Engineer: The target is a DUF721 domain-containing protein from Ignavibacteria: MAASRRARSNPKQIGNVLEKLFRDLGLNRRLKQYDVLTQWGEIVGETLARVSEAERIDNGILFVRVKSSAWRNELALRKREIIKKICSRTPRGTIKDIRFQ

The starting nanobody, numbered sequentially along the chain, is: EVQLVESGGGLVQAGGSLRLSCAASGRTSNILIMGWFRQAPGKERTFVARIIIALGSTYYADSVKGRFTISRDNAKNTVYLQMNSLKPEDTAIYYCAALMVYGDGGIQLYWGQGTQVTVSS

The two are predicted to dock like this:
Amino acid sequence: MAASRRARSNPKQIGNVLEKLFRDLGLNRRLKQYDVLTQWGEIVGETLARVSEAERIDNGILFVRVKSSAWRNELALRKREIIKKICSRTPRGTIKDIRFQ
Amino acid sequence: EVQLVESGGGLVQAGGSLRLSCAASGRTSNILIMGWFRQAPGKERTFVARIIIALGSTYYADSVKGRFTISRDNAKNTVYLQMNSLKPEDTAIYYCAALMVYGDGGIQLYWGQGTQVTVSS
Repeated sequence: MAASRRARSNPKQIGNVLEKLFRDLGLNRRLKQYDVLTQWGEIVGETLARVSEAERIDNGILFVRVKSSAWRNELALRKREIIKKICSRTPRGTIKDIRFQ
Repeated sequence: EVQLVESGGGLVQAGGSLRLSCAASGRTSNILIMGWFRQAPGKERTFVARIIIALGSTYYADSVKGRFTISRDNAKNTVYLQMNSLKPEDTAIYYCAALMVYGDGGIQLYWGQGTQVTVSS
């Protein structure tokens, strides 16, 4: 048993290796995308969360359904700010644009 | 497309238990993650628990760890939330969510209609 390999036989070390493999295979990216969709309210705040819902991500575009054209215009004015918040919480390239529908 | 139907909500005394079910139908083979969220009156919808369908691995909000268990039955395309030691602050509408992932990298989030859980003291 080589000393440099003791950490791999340790249950805690084996679990860390599996977690790293999941991240390297892109599972962590999918979980971050899931977080963006499910945490939309935290990102935009209570008022905007009541009138909008993040539904899907496709080709780096986050699609958000909005209750009215007036609220859609309000969100569009804040698009760059919202993208910056998302990018600070997720890997680079997770979202490149938002489409309000 | 995926449709989600929650059931199992109701009124229960503090300290009691409930088991929620979320039955998925449609293109269920593309579902990567299913989870539970809850929304108390006047509050934002918040995370409760999720399970990665292919791996069976789970994750819980701190407020429910040790009391709630998420599980799945792949044959029935159903996930469950076993809620034990319920507290009045667990009172909320509980929503099921499913994340579909396609090979081209597109993802789609689906929500159920919710089921009411009321915990009386």

Analyst: All structures and binding effects here are computed predictions, not measurements.

Engineer: How does changing the binder's isoleucine 107 to tyrosine compare with the starting template?

Analyst: It probably underperforms by a wide margin. Ile107, in CDR3, packs against the target's Gln33, Leu37 and Ile57 and forms a backbone hydrogen bond with Ile57. The variant has no reliable pose, so the ring may be too bulky.

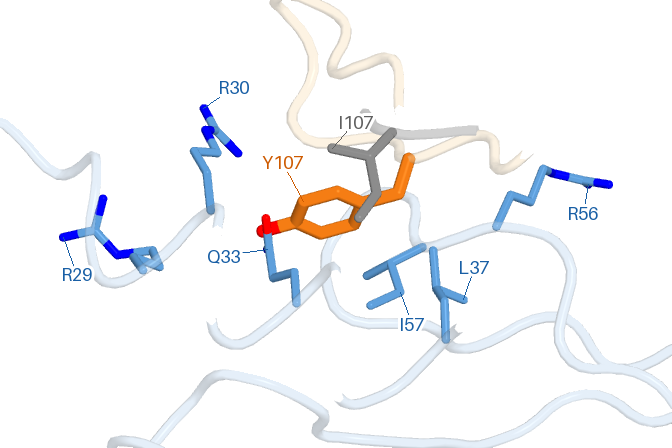
Isoleucine 107 to tyrosine, overlaid on the template's pose, with the old side chain gray, the new one orange and target residues, including Gln33, Leu37 and Ile57, blue. Only one of the repeated predictions is pictured each time, with dashes for its possible hydrogen bonds; only those that persist from model to model count as bonds in the text.

Engineer: Does leucine 55 to glutamate do anything to binding?

Analyst: Yes, it is predicted to strengthen it, and this becomes the template. The CDR2 leucine rests on target Phe22, whereas glutamate only grazes target Leu27. Binder Arg45 also loses its salt bridge to target Glu53, so the contacts don't explain the gain.

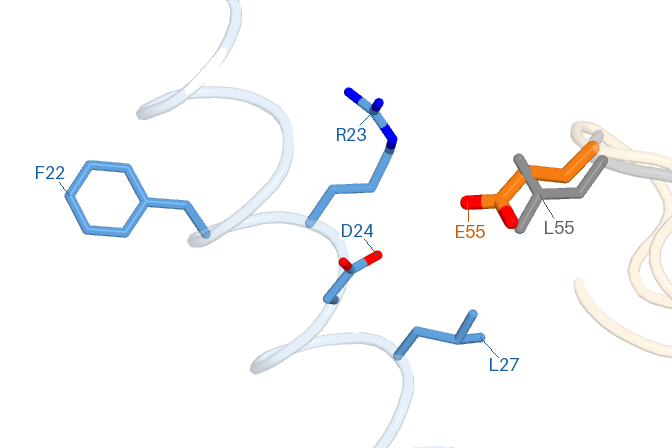
Leucine 55 to glutamate, near target Phe22 and Leu27.

Engineer: With isoleucine 52 to tyrosine, is binding tightened or loosened?

Analyst: Greatly loosened, by the look of it. This CDR2 position switches from target Leu27 to Leu31, which binder Ile33 stops touching. The ring may crowd out its neighbor, although binder Val101 gains packing on target Arg30.

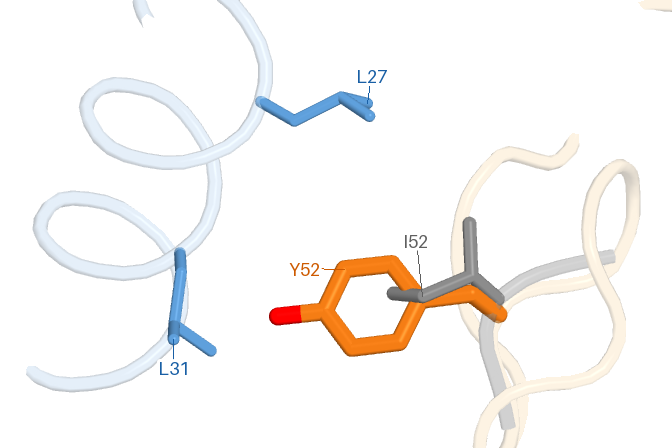
Isoleucine 52 to tyrosine, with target Leu27 and Leu31.

Engineer: Can I order valine 101 to glutamate with leucine 109 to histidine without losing binding?

Analyst: No, binding likely drops. In CDR3, Glu101 gains a salt bridge to target Arg30, but His109 loses leucine's contact with target Tyr34, and binder Trp111 comes off target Thr38. The lost packing may outweigh the new charge pair.

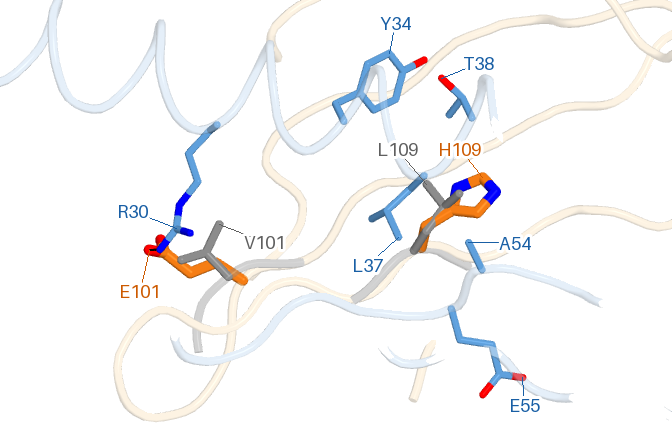
Valine 101 to glutamate and leucine 109 to histidine, with target Arg30, Tyr34 and Thr38.

Engineer: How do isoleucine 33 to tyrosine and glycine 105 to tryptophan fare together?

Analyst: Probably far worse than the template. Ile33, in CDR1, packs on target Leu31 and Tyr34, while Gly105, in CDR3, hydrogen-bonds through its backbone to target Arg30. No dependable pose emerges, and either large ring could be responsible.

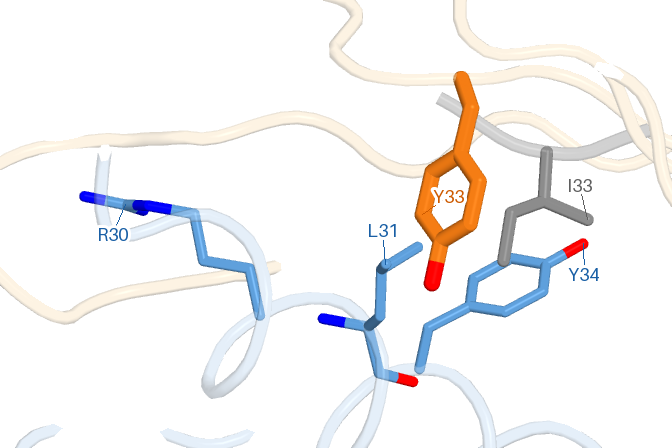
Isoleucine 33 to tyrosine, with target Arg30, Leu31 and Tyr34.

Engineer: Does arginine 50 to asparagine, with glycine 105 to lysine, affect binding?

Analyst: Yes, the model suggests a severe weakening, with no settled pose. Asparagine may be too short to copy the packing of CDR2's Arg50 on target Leu31, or the loop may need glycine's flexibility at 105.

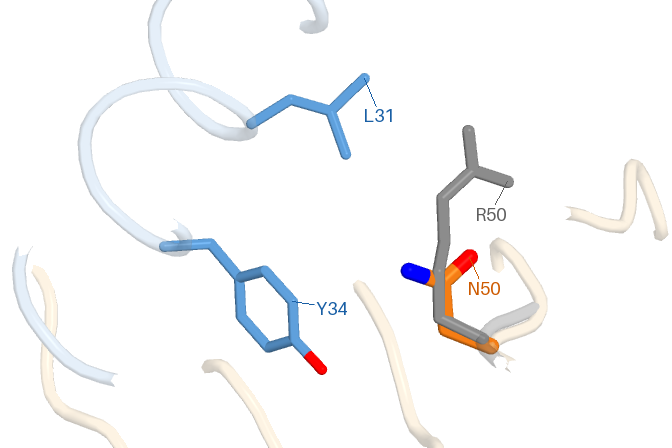
Arginine 50 to asparagine, overlaid on the template's pose, with target Leu31 and Tyr34.

Engineer: Does leucine 32 to phenylalanine tighten or loosen binding?

Analyst: It appears to loosen it. Both side chains at this CDR1 position pack on target Leu27 and Arg30, and binder Val101 gains contact with Arg30, so the contacts leave the drop unexplained.

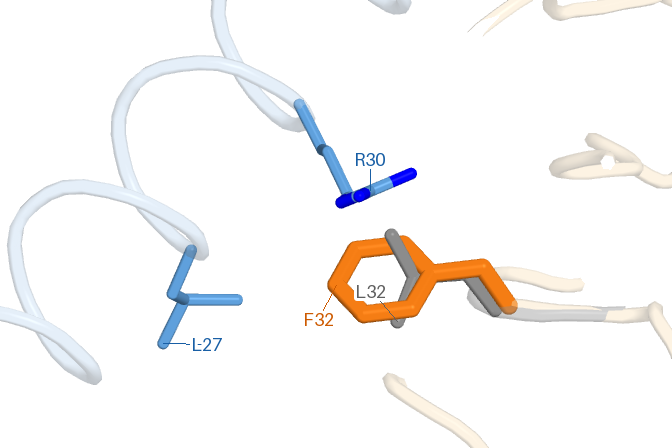
Leucine 32 to phenylalanine, with target Leu27 and Arg30.

Engineer: Can I safely order glycine 106 to alanine with glutamine 108 to arginine?

Analyst: Yes, binding should improve, and both substitutions join the template. Alanine packs on target Asp58, which glycine only brushes. Arg108 keeps glutamine's packing on target Arg56 and, despite that nearby positive charge, adds a salt bridge to target Glu55. Either CDR3 change could supply the gain.

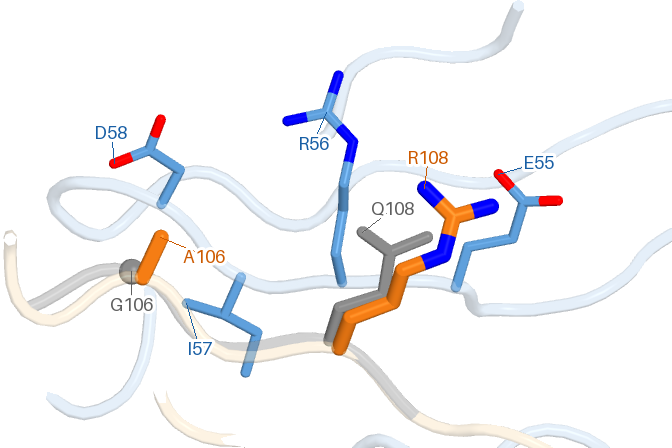
Glycine 106 to alanine and glutamine 108 to arginine, with target Glu55, Arg56 and Asp58.

Engineer: Evaluate arginine 50 to leucine with alanine 106 to isoleucine.

Analyst: The pair probably falls far below the template, and its pose is uncertain. Leucine may not reproduce Arg50's packing on target Leu31 and Tyr34, or isoleucine may be too large beside target Asp58.

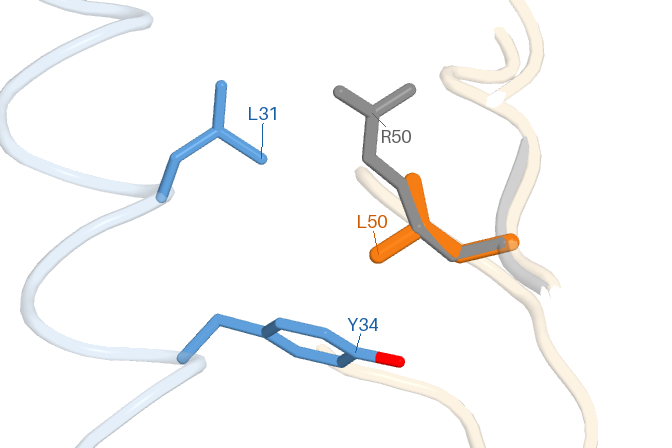
Arginine 50 to leucine, overlaid on the template's pose, with target Leu31 and Tyr34.

Engineer: Does leucine 32 to serine, with arginine 50 to histidine, change binding?

Analyst: Yes, it is expected to weaken it. Ser32 loses target Leu27 and hardly reaches Arg30, while His50 keeps target Tyr34 but loses Leu31. Binder Gly105 and Ile107 also lose their Arg30 contacts, though Leu99 gains one. Thinner coverage of the target helix is a plausible cause.

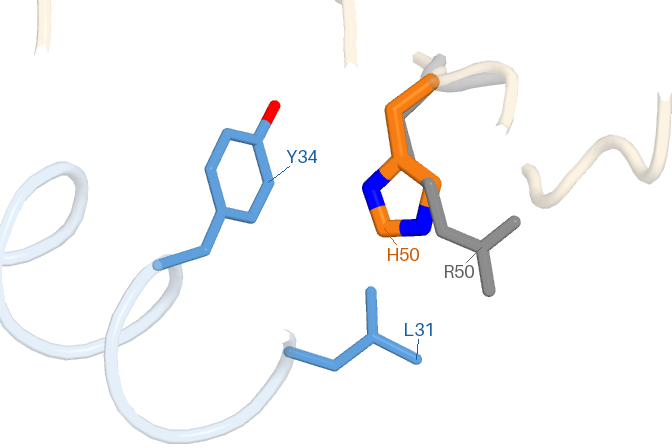
Arginine 50 to histidine, with target Leu31 and Tyr34.

Engineer: With isoleucine 52 to threonine and glycine 105 to proline, is binding tighter or looser?

Analyst: Much looser, the prediction suggests, with no trustworthy pose. Threonine offers target Leu27 less hydrophobic surface, and proline restricts the backbone that bonds to target Arg30. Their effects can't be separated.

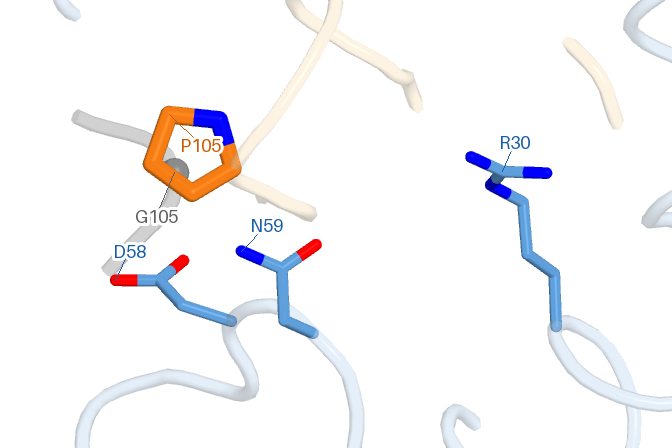
Glycine 105 to proline, with target Arg30, Asp58 and Asn59.

Engineer: Can I order isoleucine 107 to leucine with leucine 109 to isoleucine without worry?

Analyst: No, binding likely drops sharply. Both backbone bonds to the target strand survive, and Ile109 keeps leucine's packing while adding target Glu55. But Leu107 loses packing on target Leu37 and Ile57. Since these are isomers, side-chain shape seems to matter.

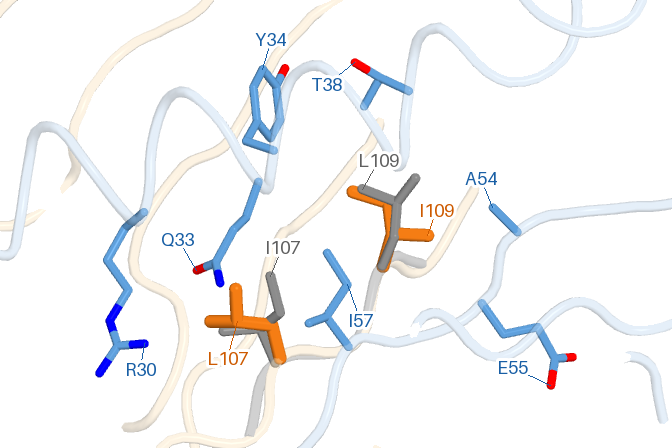
Isoleucine 107 to leucine and leucine 109 to isoleucine, with target Gln33, Tyr34, Glu55 and Ile57.

Engineer: How does arginine 108 to glycine with leucine 109 to valine compare?

Analyst: It probably does far worse, and no convincing pose forms. Glycine cannot make the salt bridge to target Glu55, and valine may fall short of leucine's packing on target Tyr34, Leu37 and Thr38.

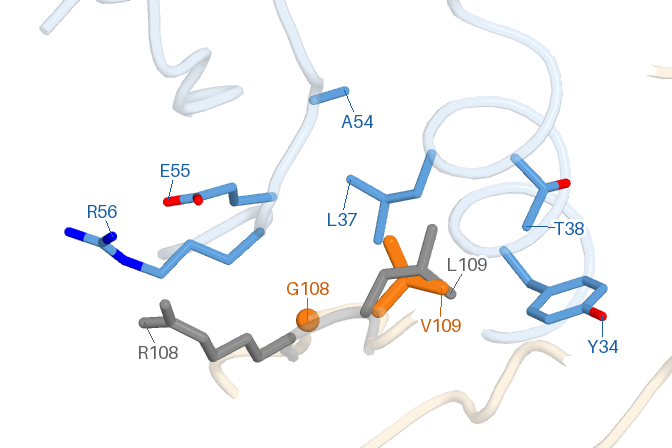
Arginine 108 to glycine and leucine 109 to valine, with target Tyr34, Leu37, Thr38 and Glu55.

Engineer: Does isoleucine 107 to tyrosine do anything on the current template?

Analyst: Yes, predicted binding again weakens greatly, without a reliable pose. The space that isoleucine fills among target Arg30, Gln33, Leu37 and Ile57 still seems too small for a ring.

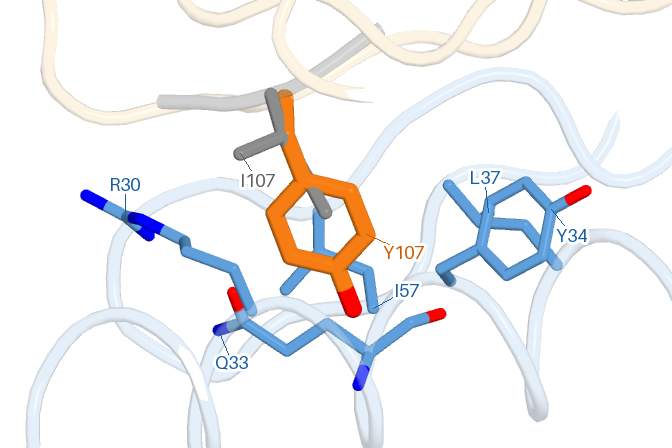
Isoleucine 107 to tyrosine, overlaid on the template's pose, with target Arg30, Gln33, Leu37 and Ile57.

Engineer: With methionine 34 to valine and isoleucine 107 to valine, is binding tightened or loosened?

Analyst: Tightened, by the look of it, so both enter the template. Val107 gives up target Leu37 but keeps its other contacts, including Ile57. In CDR1, Val34 just brushes target Tyr34, where methionine has no steady contact. The backbones of binder Gly35 and Ala97 gain hydrogen bonds to that tyrosine, and binder Ile33 reaches target Arg30, though Leu32 leaves target Leu27. The smaller pair may let the binder settle more snugly.

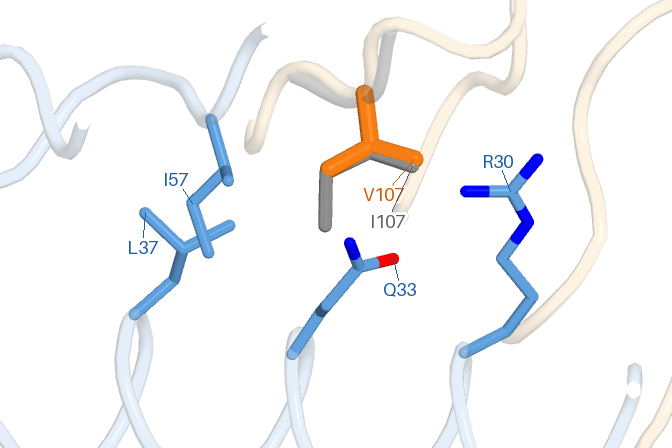
Isoleucine 107 to valine, with target Arg30, Gln33, Leu37 and Ile57.

Engineer: Can I order arginine 108 to tyrosine with leucine 109 to lysine and keep binding?

Analyst: No, a large drop is likely. Tyr108 still packs on target Arg56 but loses the Glu55 salt bridge. Lys109 trades packing on target Tyr34, Leu37 and Thr38 for contact with Glu53 and hydrogen bonds to the Leu37 and Ala54 backbones. Those polar gains apparently don't compensate.

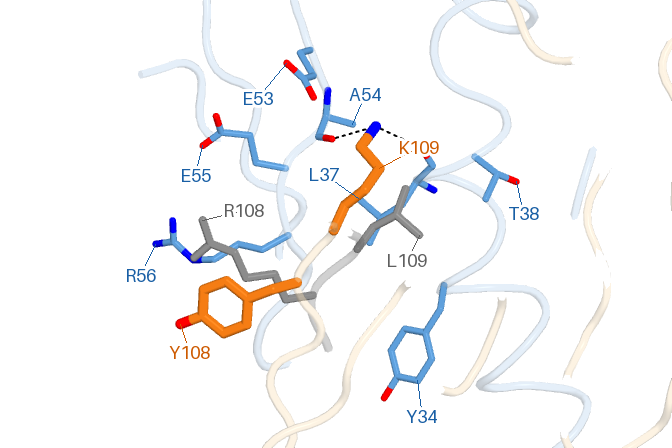
Arginine 108 to tyrosine and leucine 109 to lysine, with target Leu37, Ala54, Glu55 and Arg56.

Engineer: Evaluate leucine 99 to asparagine with arginine 108 to lysine.

Analyst: It probably underperforms the template. Asn99, in CDR3, keeps target Tyr34 but loses Arg30, as do binder Ile33 and Val107. Lys108 retains the positive charge yet misses the salt bridge to target Glu55. Either loss could matter.

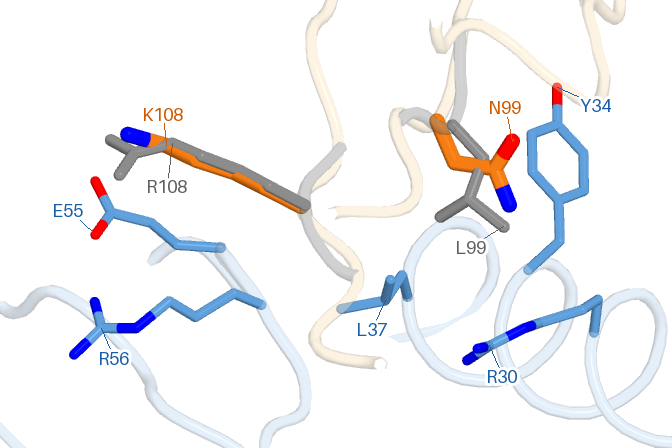
Leucine 99 to asparagine and arginine 108 to lysine, with target Arg30, Tyr34 and Glu55.

Engineer: Does leucine 32 to valine do anything to binding?

Analyst: Not really, it is predicted to be about neutral, and the template stays. Leucine packs on target Arg30 and valine makes no steady contact, so that packing seems dispensable in this template.

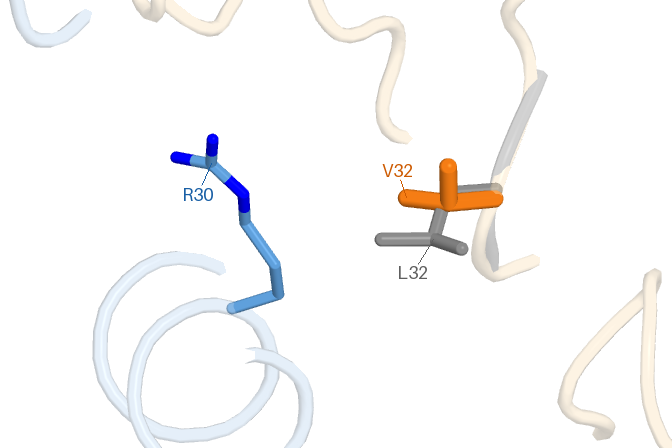
Leucine 32 to valine, with target Arg30.

Engineer: Which design comes out best?

Analyst: The template carrying Val34, Glu55, Ala106, Val107 and Arg108, predicted to be far better than the start: EVQLVESGGGLVQAGGSLRLSCAASGRTSNILIVGWFRQAPGKERTFVARIIIAEGSTYYADSVKGRFTISRDNAKNTVYLQMNSLKPEDTAIYYCAALMVYGDGAVRLYWGQGTQVTVSS

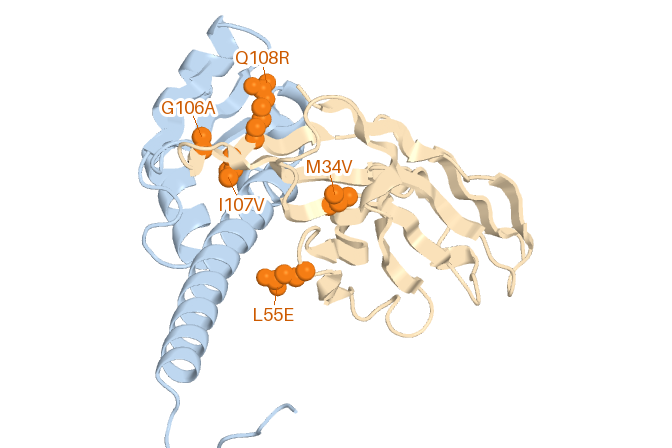
The final complex, with the target pale blue, the binder pale orange and side chains that differ from the start as orange spheres.

Engineer: What does this target want from a binder?

Analyst: The predictions favor CDR3 running along the target strand, with binder positions 107 and 109 bonding backbone to backbone with Ile57 and Glu55. The preferred side chains are a compact, beta-branched one at 107, arginine at 108 to pair with target Glu55, and leucine at 109 against target Tyr34, Leu37 and Thr38. Just before that stretch, they favor small residues: glycine at 105 and alanine at 106.

Over the target's Leu27, Arg30, Leu31 and Tyr34, they favor keeping binder Ile33, Arg50, Ile52 and Leu99, with valine at 34. Glutamate does better than leucine at binder position 55, for unclear reasons.

Avoid tyrosine at 52 or 107 and phenylalanine at 32, each predicted to hurt on its own. Be wary of trading hydrophobic packing for polar contacts, although that warning, like most of the preferences above, rests on paired substitutions.